# Tuning a nanobody against an Hsp90 activator homologue

A tryptophan flanked in sequence by two aspartates is the landmark of this site, putting a large aromatic ring right beside negative charge. The target is an Activator of Hsp90 ATPase homologue 1/2-like C-terminal domain-containing protein from Micrococcales, and the binder is a 117-residue nanobody. All structures and binding changes here are model predictions, not observations.

Target sequence: MTMDGTSTNDPATRGIAPDGRTAGTVLGALRLDGSASVTFRRGYPTDPADLWDAVTKPGRLARWLGPVYGDLVPGGRFELRMGADDSASDQNATGVVQSCDPPRSFAVEWCFPGERPSEVEVRVEPAPASDVGERAVLVLVHTRLETAQAVGYGAGWHTSLDQLADHLAGIAIRDWDARFTELIPAYRAAAAPD

Starting nanobody: EVQLVESGGGLVQPGGSLRLSCVGSGRDVGKYSAGWYRQAPGQEPEFLARISPSGSTSYADSVKGRFTISRDLAKSTVYLQMDYLKPEDTAVYYCNARDPWSADAAWGQGTQVTVSS

Co-folded model of the target and the binder:
């Protein structure tokens, strides 16, 4: 039984400035060529230093993404807990920090249970002068995915980056599961062969 | 391999209550994101409620205040308590469970709820 999970209650459009958040409606770019990658480029209404802090400090990450543990320096290992806050959970992403160039970028190996290792790179850049209200840009690239993973990681990062916007705006974090489910059809369409 | 089984459906009069259960085999369904949906014949599926791995809940406006999602981790079970049932709640009710990064969810086969005098 395949169900569309679509709901008439869309927290992403009701509790947030819905027409002013173009990043929240633009899908990440999927590349499917034997393997897969997902790329996001998102502007946020905050300074580059604050955005860097939001995506690197465990106390900030815990507010919008999930609890993060470990040694967050090149060569160190991290653990991001997406489910229960428990080291034994089977919903923990783990991996090695491959590089970190504060305040601009980092890259990590990404290991989620049942998956082959992949790579996530995050960059923070000042926003172009022509962007109204947006002072920083986040670029997130998740590479070395299997093609079957593109839809889930596309919708998943899309949801997480919407939650980052909620966090930076100082408003209630939208429900992850509802937004993720809402986005799946769009990412399935984006991944479909012509 | 996760298989989900819904139970607790049946015939109930308007204003009555039912409690649906969703039990997973193989993996602990209570530790995943789990949701309840319904579909009446000829209608599109409708989201009702979801409980996250951390225990946060969300509800569709159409059922907020009447339906409550909950879980019992010891029994690997997710529940939907449905109160003040109306004839328009008549549908087949499904649960699902999914990992955070998986586009595919495990679904049950559904349980019929009929609200009629």
């Amino acid at each position: 039984m395949t169900m569309d999970g679509t709901s008439t209650n869309d927290p992403a459009t009701r509790g947030i400035a819905p027409d002013g958040r173009t990043a929240g409606t633009v899908l990440g770019a999927l590349r499917l060529d034997g393997s897969a990658s997902v790329t996001f480029r998102r502007g946020y209404p905050t300074d580059p230093a604050d955005l860097w802090d939001a995506v690197t400090k465990p106390g900030r990450l815990a507010r919008w993404l999930g609890p993060v543990y470990g040694d967050l320096v090149p060569g160190g290992r991290f653990e991001l807990r997406m489910g229960a806050d428990d080291s034994a959970s089977d919903q923990n992403a783990t991996g090695v920090v491959q590089s970190c160039d504060p305040p601009r970028s980092f890259a990590v190996e990404w290991c989620f249970p049942g998956e082959r290792p992949s790579e996530v790179e995050v960059r923070v850049e000042p926003a172009p002068a022509s962007d109204v209200g947006e002072r920083a840009v986040l670029v997130l690239v998740h590479t070395r995915l299997e093609t079957a993973q593109a839809v889930g990681y596309g919708a998943g990062w899309h949801t997480s980056l919407d939650q980052l916007a909620d966090h930076l705006a100082g408003i209630a974090i939208r429900d992850w599961d509802a937004r993720f489910t809402e986005l799946i059809p769009a990412y399935r369409a984006a991944a479909a062969p012509d | 391999e996760v298989q989900l089984v819904e139970s607790g459906g049946g015939l109930v009069q308007p204003g009555g209550s039912l409690r649906l259960s969703c039990v997973g085999s193989g993996r602990d369904v209570g530790k995943y994101s789990a949701g309840w949906y319904r579909q009446a014949p000829g209608q599109e599926p409708e989201f009702l409620a979801r409980i996250s791995p951390s225990g946060s809940t969300s509800y569709a406006d159409s059922v907020k205040g009447r339906f409550t999602i909950s879980r019992d981790l010891a029994k690997s079970t997710v529940y939907l308590q449905m109160d003040y049932l109306k004839p328009e709640d008549t549908a087949v009710y499904y649960c699902n469970a999914r990992d955070p990064w998986s586009a595919d969810a495990a679904w049950g086969q559904g349980t019929q709820v009929t609200v009629s005098s």

Numbering is sequential along each chain, without an antibody scheme. The landmark is target Trp176, between Asp175 and Asp177. Initially, the binder's CDR3 covers a largely nonpolar patch, while CDR1 and CDR2 touch nearby residues, many of them polar. Each round modifies the incumbent, the best design so far.

## P53F

This replacement makes about no difference by the score, so the incumbent stays. In CDR2, Pro53 rests on target Gly83. Phenylalanine adds contact with target Met82 and a backbone hydrogen bond to Asp177, but the pose shifts and there is no net benefit.

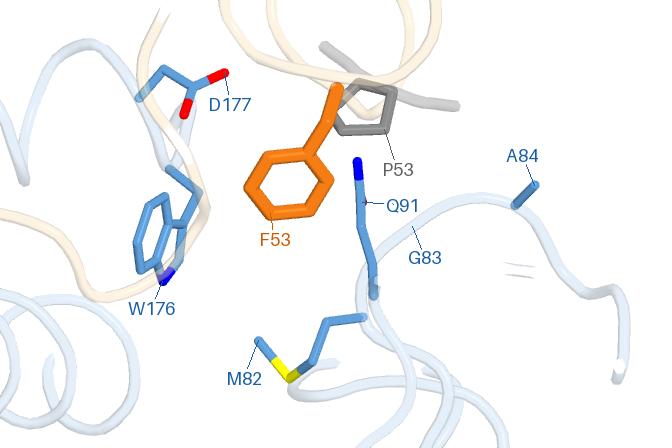
P53F near target Met82, Gly83 and Asp177, with the old side chain gray, the new one orange and target residues blue. Only one of the repeated predictions is pictured each time, with dashes for its possible hydrogen bonds; a bond that most other predictions lack is treated as absent in the text.

## R50K+S58K

The calculation is roughly indifferent to this CDR2 pair, which is set aside. Arg50 lies against target Asp177, whereas Lys50 forms salt bridges to both Asp175 and Asp177 in a shifted pose. Ser58 grazes target Asp175, and Lys58 finds no steady partner. New salt bridges evidently do not guarantee a gain.

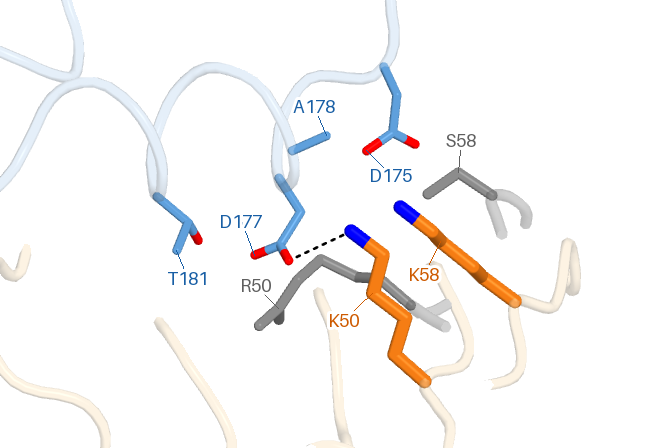
R50K+S58K near target Asp175 and Asp177.

## A103R

This variant is a far poorer predicted binder and is dropped. Ala103, in CDR3, sits against target Val151 and hydrogen-bonds through its backbone to Arg188. The variant has no reliable pose, plausibly because arginine is too long for this spot and brings positive charge near another arginine.

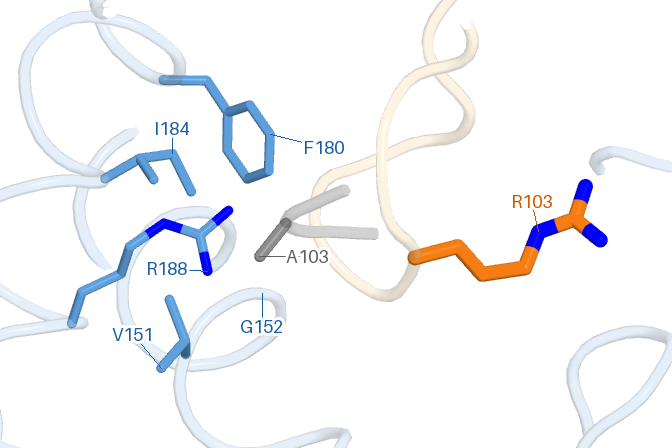
A103R laid onto the earlier pose, near target Val151 and Arg188.

## S52R+S54D

Favored by the calculation, this CDR2 pair becomes the incumbent. Ser52 only brushes target Asp177, but Arg52 forms salt bridges to both Asp175 and Asp177. Position 54 goes from no steady contact to a light touch on target Ala84. Binder Trp101 also gains target Leu65 and Trp176 while losing Phe112. Charge pairing is an attractive explanation, though neither replacement is tested alone.

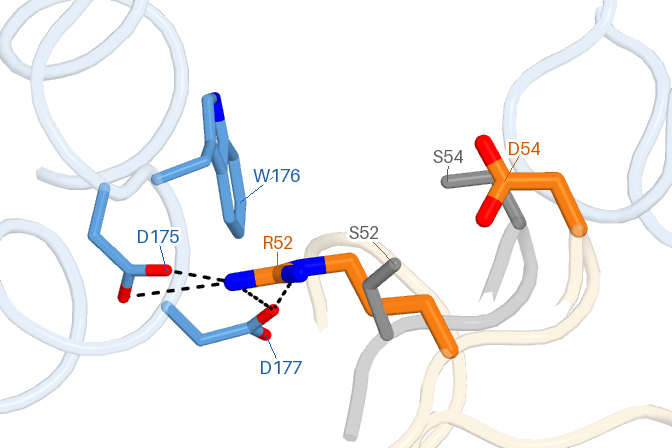
S52R+S54D beside target Asp175, Trp176 and Asp177.

## R52F+R98Y

These replacements are predicted to diminish binding sharply and are discarded. In the incumbent, Arg52 pairs with both target aspartates, while CDR3's Arg98 pairs with Asp177 and leans on Phe180. No dependable pose emerges. Removing two positive charges from an acidic patch is a likely cause, with each one's share unknown.

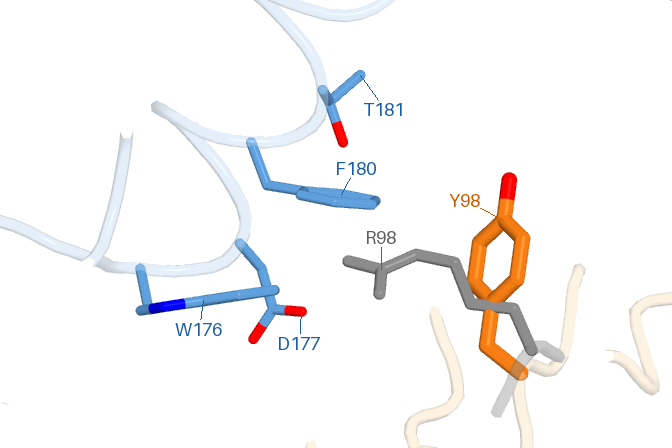
R98Y laid onto the earlier pose, near target Asp177 and Phe180.

## D54L+A103D

The pair is far inferior by the score, and the incumbent holds. Asp54 skims target Ala84, and Ala103 meets Val151. The model cannot place the variant confidently. A carboxylate against valine could be costly, but so could leucine at the interface's edge.

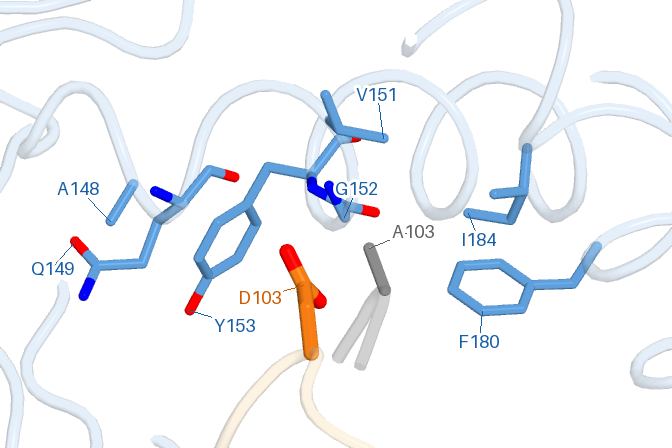
A103D laid onto the earlier pose, near target Val151 and Ile184.

## D104P

The calculation disfavors this CDR3 replacement, so Asp104 stays. Its salt bridge to target Arg188 gives way to a backbone hydrogen bond and proline contact with Ile184. The pose shifts, bringing binder framework residues Tyr37 and Phe47 onto the target, while Ser33 loses its hydrogen bond to Asp177 and Arg52 its bridge to Asp175. The added packing apparently cannot repay those polar losses.

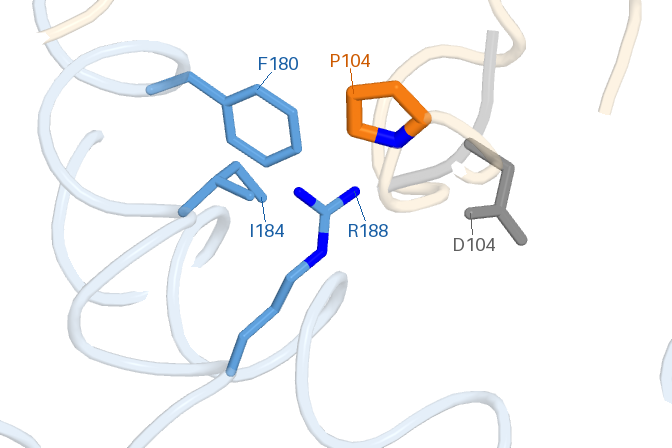
D104P near target Ile184 and Arg188.

## P100R

Predicted binding is essentially unchanged, and the incumbent remains. In CDR3, Pro100 touches target Met82 and Gln91. Arginine keeps Met82, reaches Trp176 and makes a backbone hydrogen bond to Gln91. As the pose shifts, binder Lys31 gains a salt bridge to target Asp86, but Arg52 loses its bridge to Asp177, so the changes may cancel.

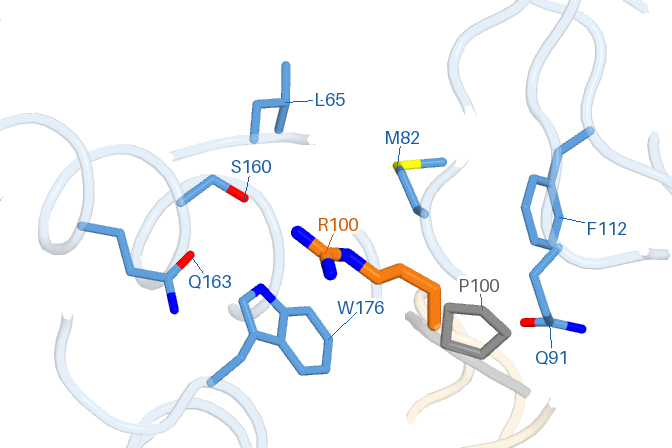
P100R among target Met82, Gln91 and Trp176.

## W101L

The calculation strongly disfavors this replacement, and it is rejected. CDR3's Trp101 nestles among target Leu65, Met82, Tyr153, Gly156, Trp157, Ser160 and Trp176. With leucine, no credible pose remains. Being hydrophobic seems insufficient here: the pocket probably needs the broad, flat indole to fill it.

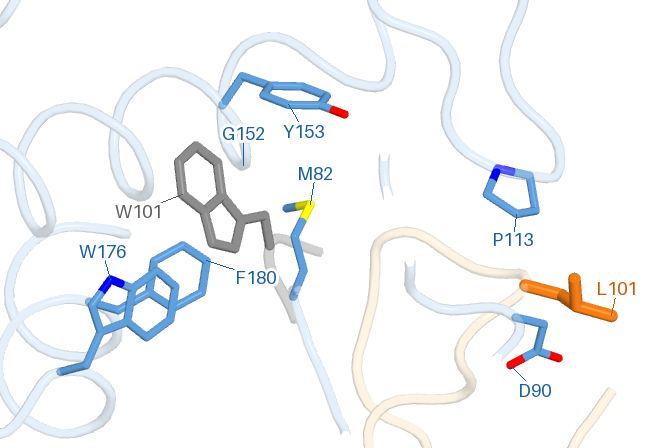
W101L laid onto the earlier pose, near target Met82, Tyr153 and Trp176.

## A103D+D104S

This is a much poorer predicted binder and goes no further. The pair puts charge where Ala103 meets target Val151 and removes the carboxylate that pairs with Arg188. The pose is uncertain, suggesting that an acid one position earlier cannot stand in for Asp104.

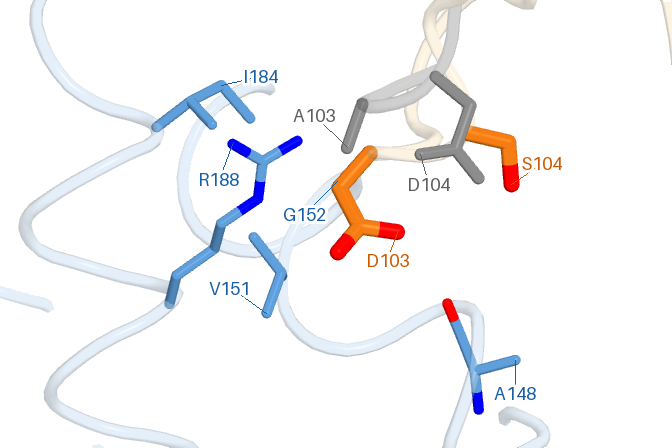
A103D+D104S near target Val151 and Arg188.

## R27H+R52N

Predicted binding is greatly diminished, so both arginines stay. CDR1's Arg27 forms a salt bridge with target Asp90, and Arg52 with Asp175 and Asp177. The variant lacks a trustworthy pose. Asparagine and mostly neutral histidine would be weak substitutes for those charges, though their effects cannot be separated.

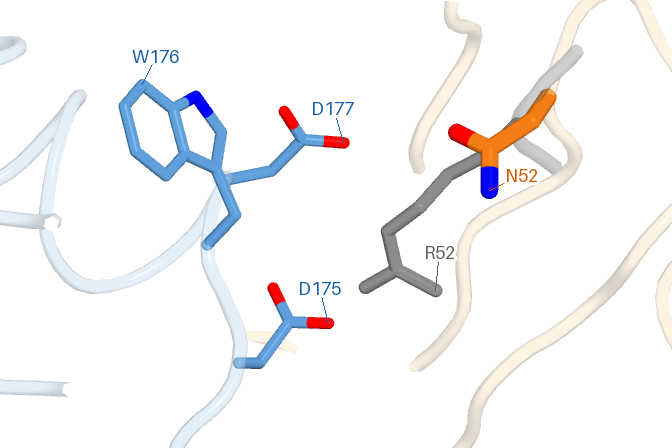
R52N near target Asp175 and Asp177.

## D54W

By the score this replacement is far inferior, and it is abandoned. Asp54 has only a glancing contact with target Ala84, yet tryptophan leaves no convincing pose. That small contact does not explain the loss; bulk may crowd the target's loop or disturb CDR2.

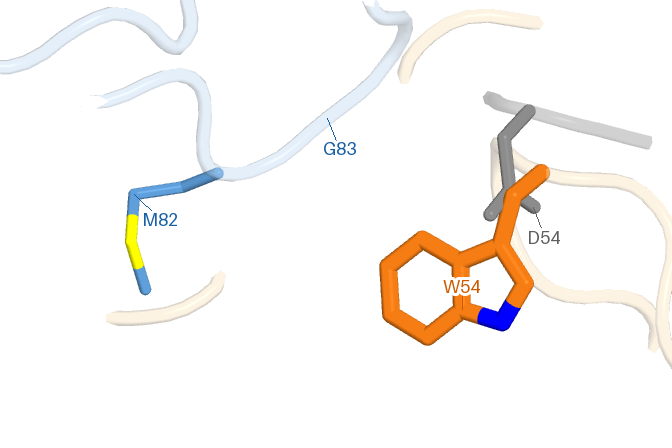
D54W near target Met82 and Gly83.

## P100F+A103G

The calculation heavily disfavors this pair, leaving the incumbent in place. Pro100 contacts target Met82 and Gln91, and Ala103 contacts Val151. The variant cannot be positioned reliably. Phenylalanine might crowd the site, while glycine removes a packing methyl and could loosen CDR3.

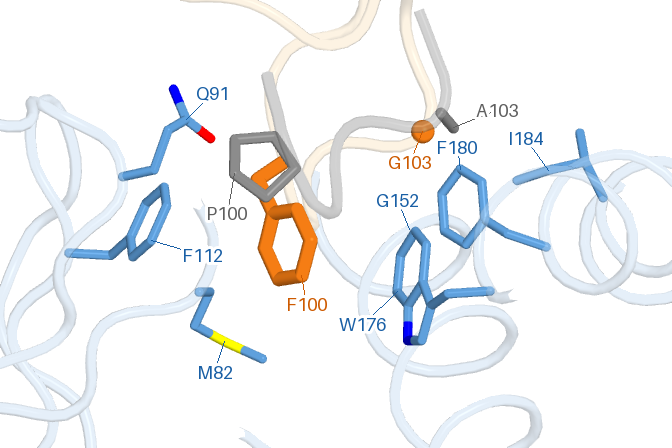
P100F+A103G near target Met82, Gln91 and Phe180.

## S33T

This CDR1 replacement is predicted to boost binding greatly and joins the incumbent. Ser33 hydrogen-bonds to target Asp177, whereas threonine packs against it, and binder Arg98 loses its salt bridge to that aspartate. These contacts hardly explain so large a gain. The branched side chain might fit more snugly or steady the loop.

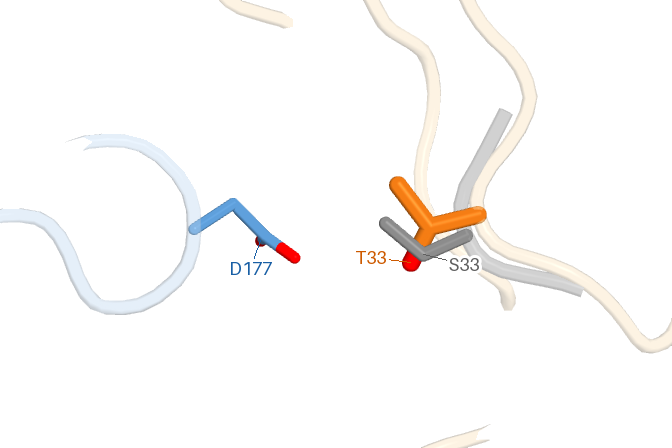
S33T beside target Asp177.

## D99N+S102V

A far poorer predicted binder results, and neither CDR3 replacement is kept. Asp99 hydrogen-bonds to target Gln91, and Ser102 lightly touches Phe180. No pose is dependable afterward. Both residues are close to binder Trp101, so lost charge or added branching might misalign it.

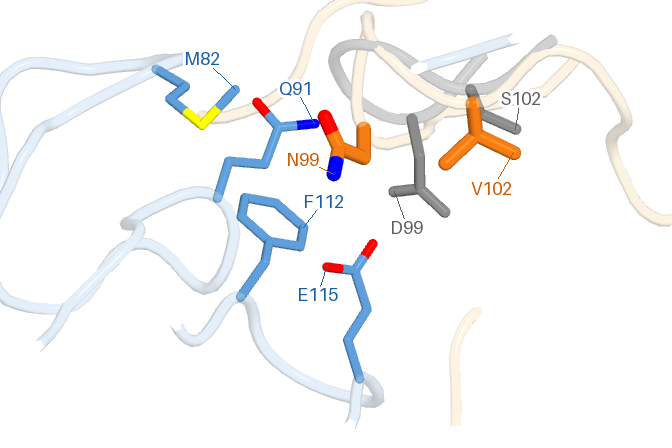
D99N+S102V near target Gln91 and Phe112.

## Y32M+P100R

Superior by the score, this pair is carried forward. CDR1's Tyr32 grazes target Gln91, and methionine makes no steady contact. Arg100, replacing proline against target Met82 and Gln91, hydrogen-bonds to Met82's backbone, packs against Met82 and Trp176, and bonds through its own backbone to Gln91. Binder Trp101 trades target Leu65 for Trp110 and Phe112, and Asp54 displaces Pro53 as Ala84's packing partner. P100R alone was neutral before Thr33 arrived, so the gain may depend on Met32, Thr33 or both.

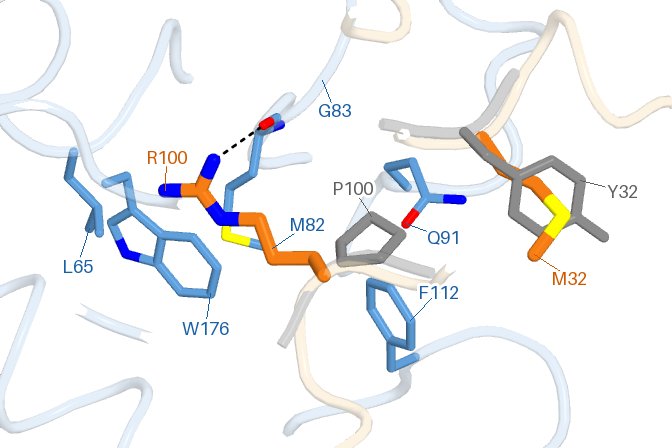
Y32M+P100R near target Met82, Gln91 and Trp176.

## R52E+P53R

This pair is strongly disfavored by the calculation and is dropped. Glu52 puts negative charge beside target Asp175 and Asp177, where arginine forms salt bridges. Arg53 exchanges proline's contact with target Gly83 for a hydrogen bond to Met82's backbone. Binder Asp99 also ends up near target Asp90. Repulsion between acids probably outweighs the new bond.

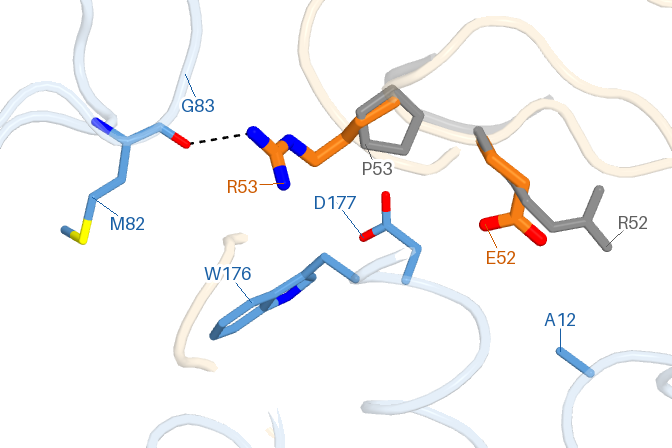
R52E+P53R, with the old binder laid onto the new pose, near target Met82 and Asp177.

## R98G

The variant is far inferior by the score, so Arg98 stays. Arginine lies against target Phe180, while glycine has no steady contact. Since the incumbent already lacks this position's salt bridge, lost packing or a floppier CDR3 is the likelier cause.

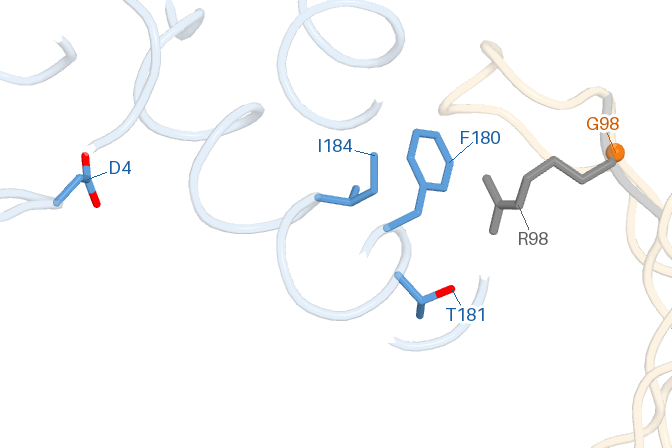
R98G near target Phe180 and Ile184.

## The resulting design

The best design carries Y32M+S33T+S52R+S54D+P100R. It is a far better predicted binder than the start, with a confidently modelled interface.

Final nanobody: EVQLVESGGGLVQPGGSLRLSCVGSGRDVGKMTAGWYRQAPGQEPEFLARIRPDGSTSYADSVKGRFTISRDLAKSTVYLQMDYLKPEDTAVYYCNARDRWSADAAWGQGTQVTVSS

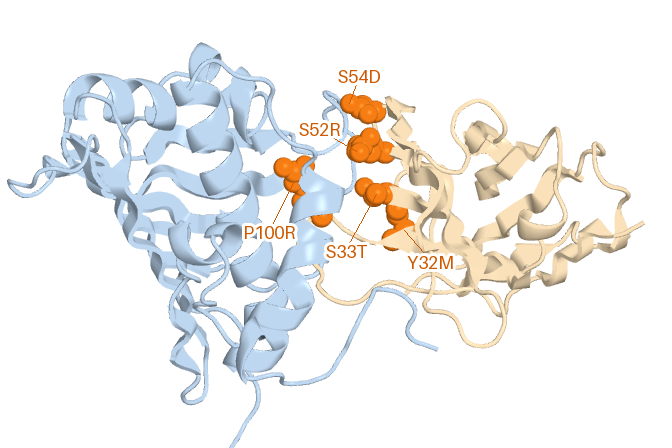
The final complex, with the target pale blue, the binder pale orange and side chains that differ from the start as orange spheres.

## What this target wants

The predictions favor a CDR3 built around Trp101, filling the pocket lined by target Met82, Trp110, Phe112, Tyr153 and Trp157. Nearby, they favor Arg98 on target Phe180, a small Ala103 against Val151, and Asp104 paired with Arg188. Binder position 100 accommodates proline or arginine, with arginine favored in the design that also has Met32 and Thr33.

Around the pocket, the preferred design matches charges: binder Arg52 with target Asp175 and Asp177, and Arg27 with Asp90. Binder Asp99 supplies a hydrogen bond to target Gln91. Threonine at binder position 33 gives the clearest isolated gain, although it is not among the final model's main contacts.

The calculations argue against shrinking binder Trp101 or Arg98, putting arginine at 103, proline at 104 or tryptophan at 54. Acids at 52 or 103 also look unfavorable, though that evidence comes only from paired replacements.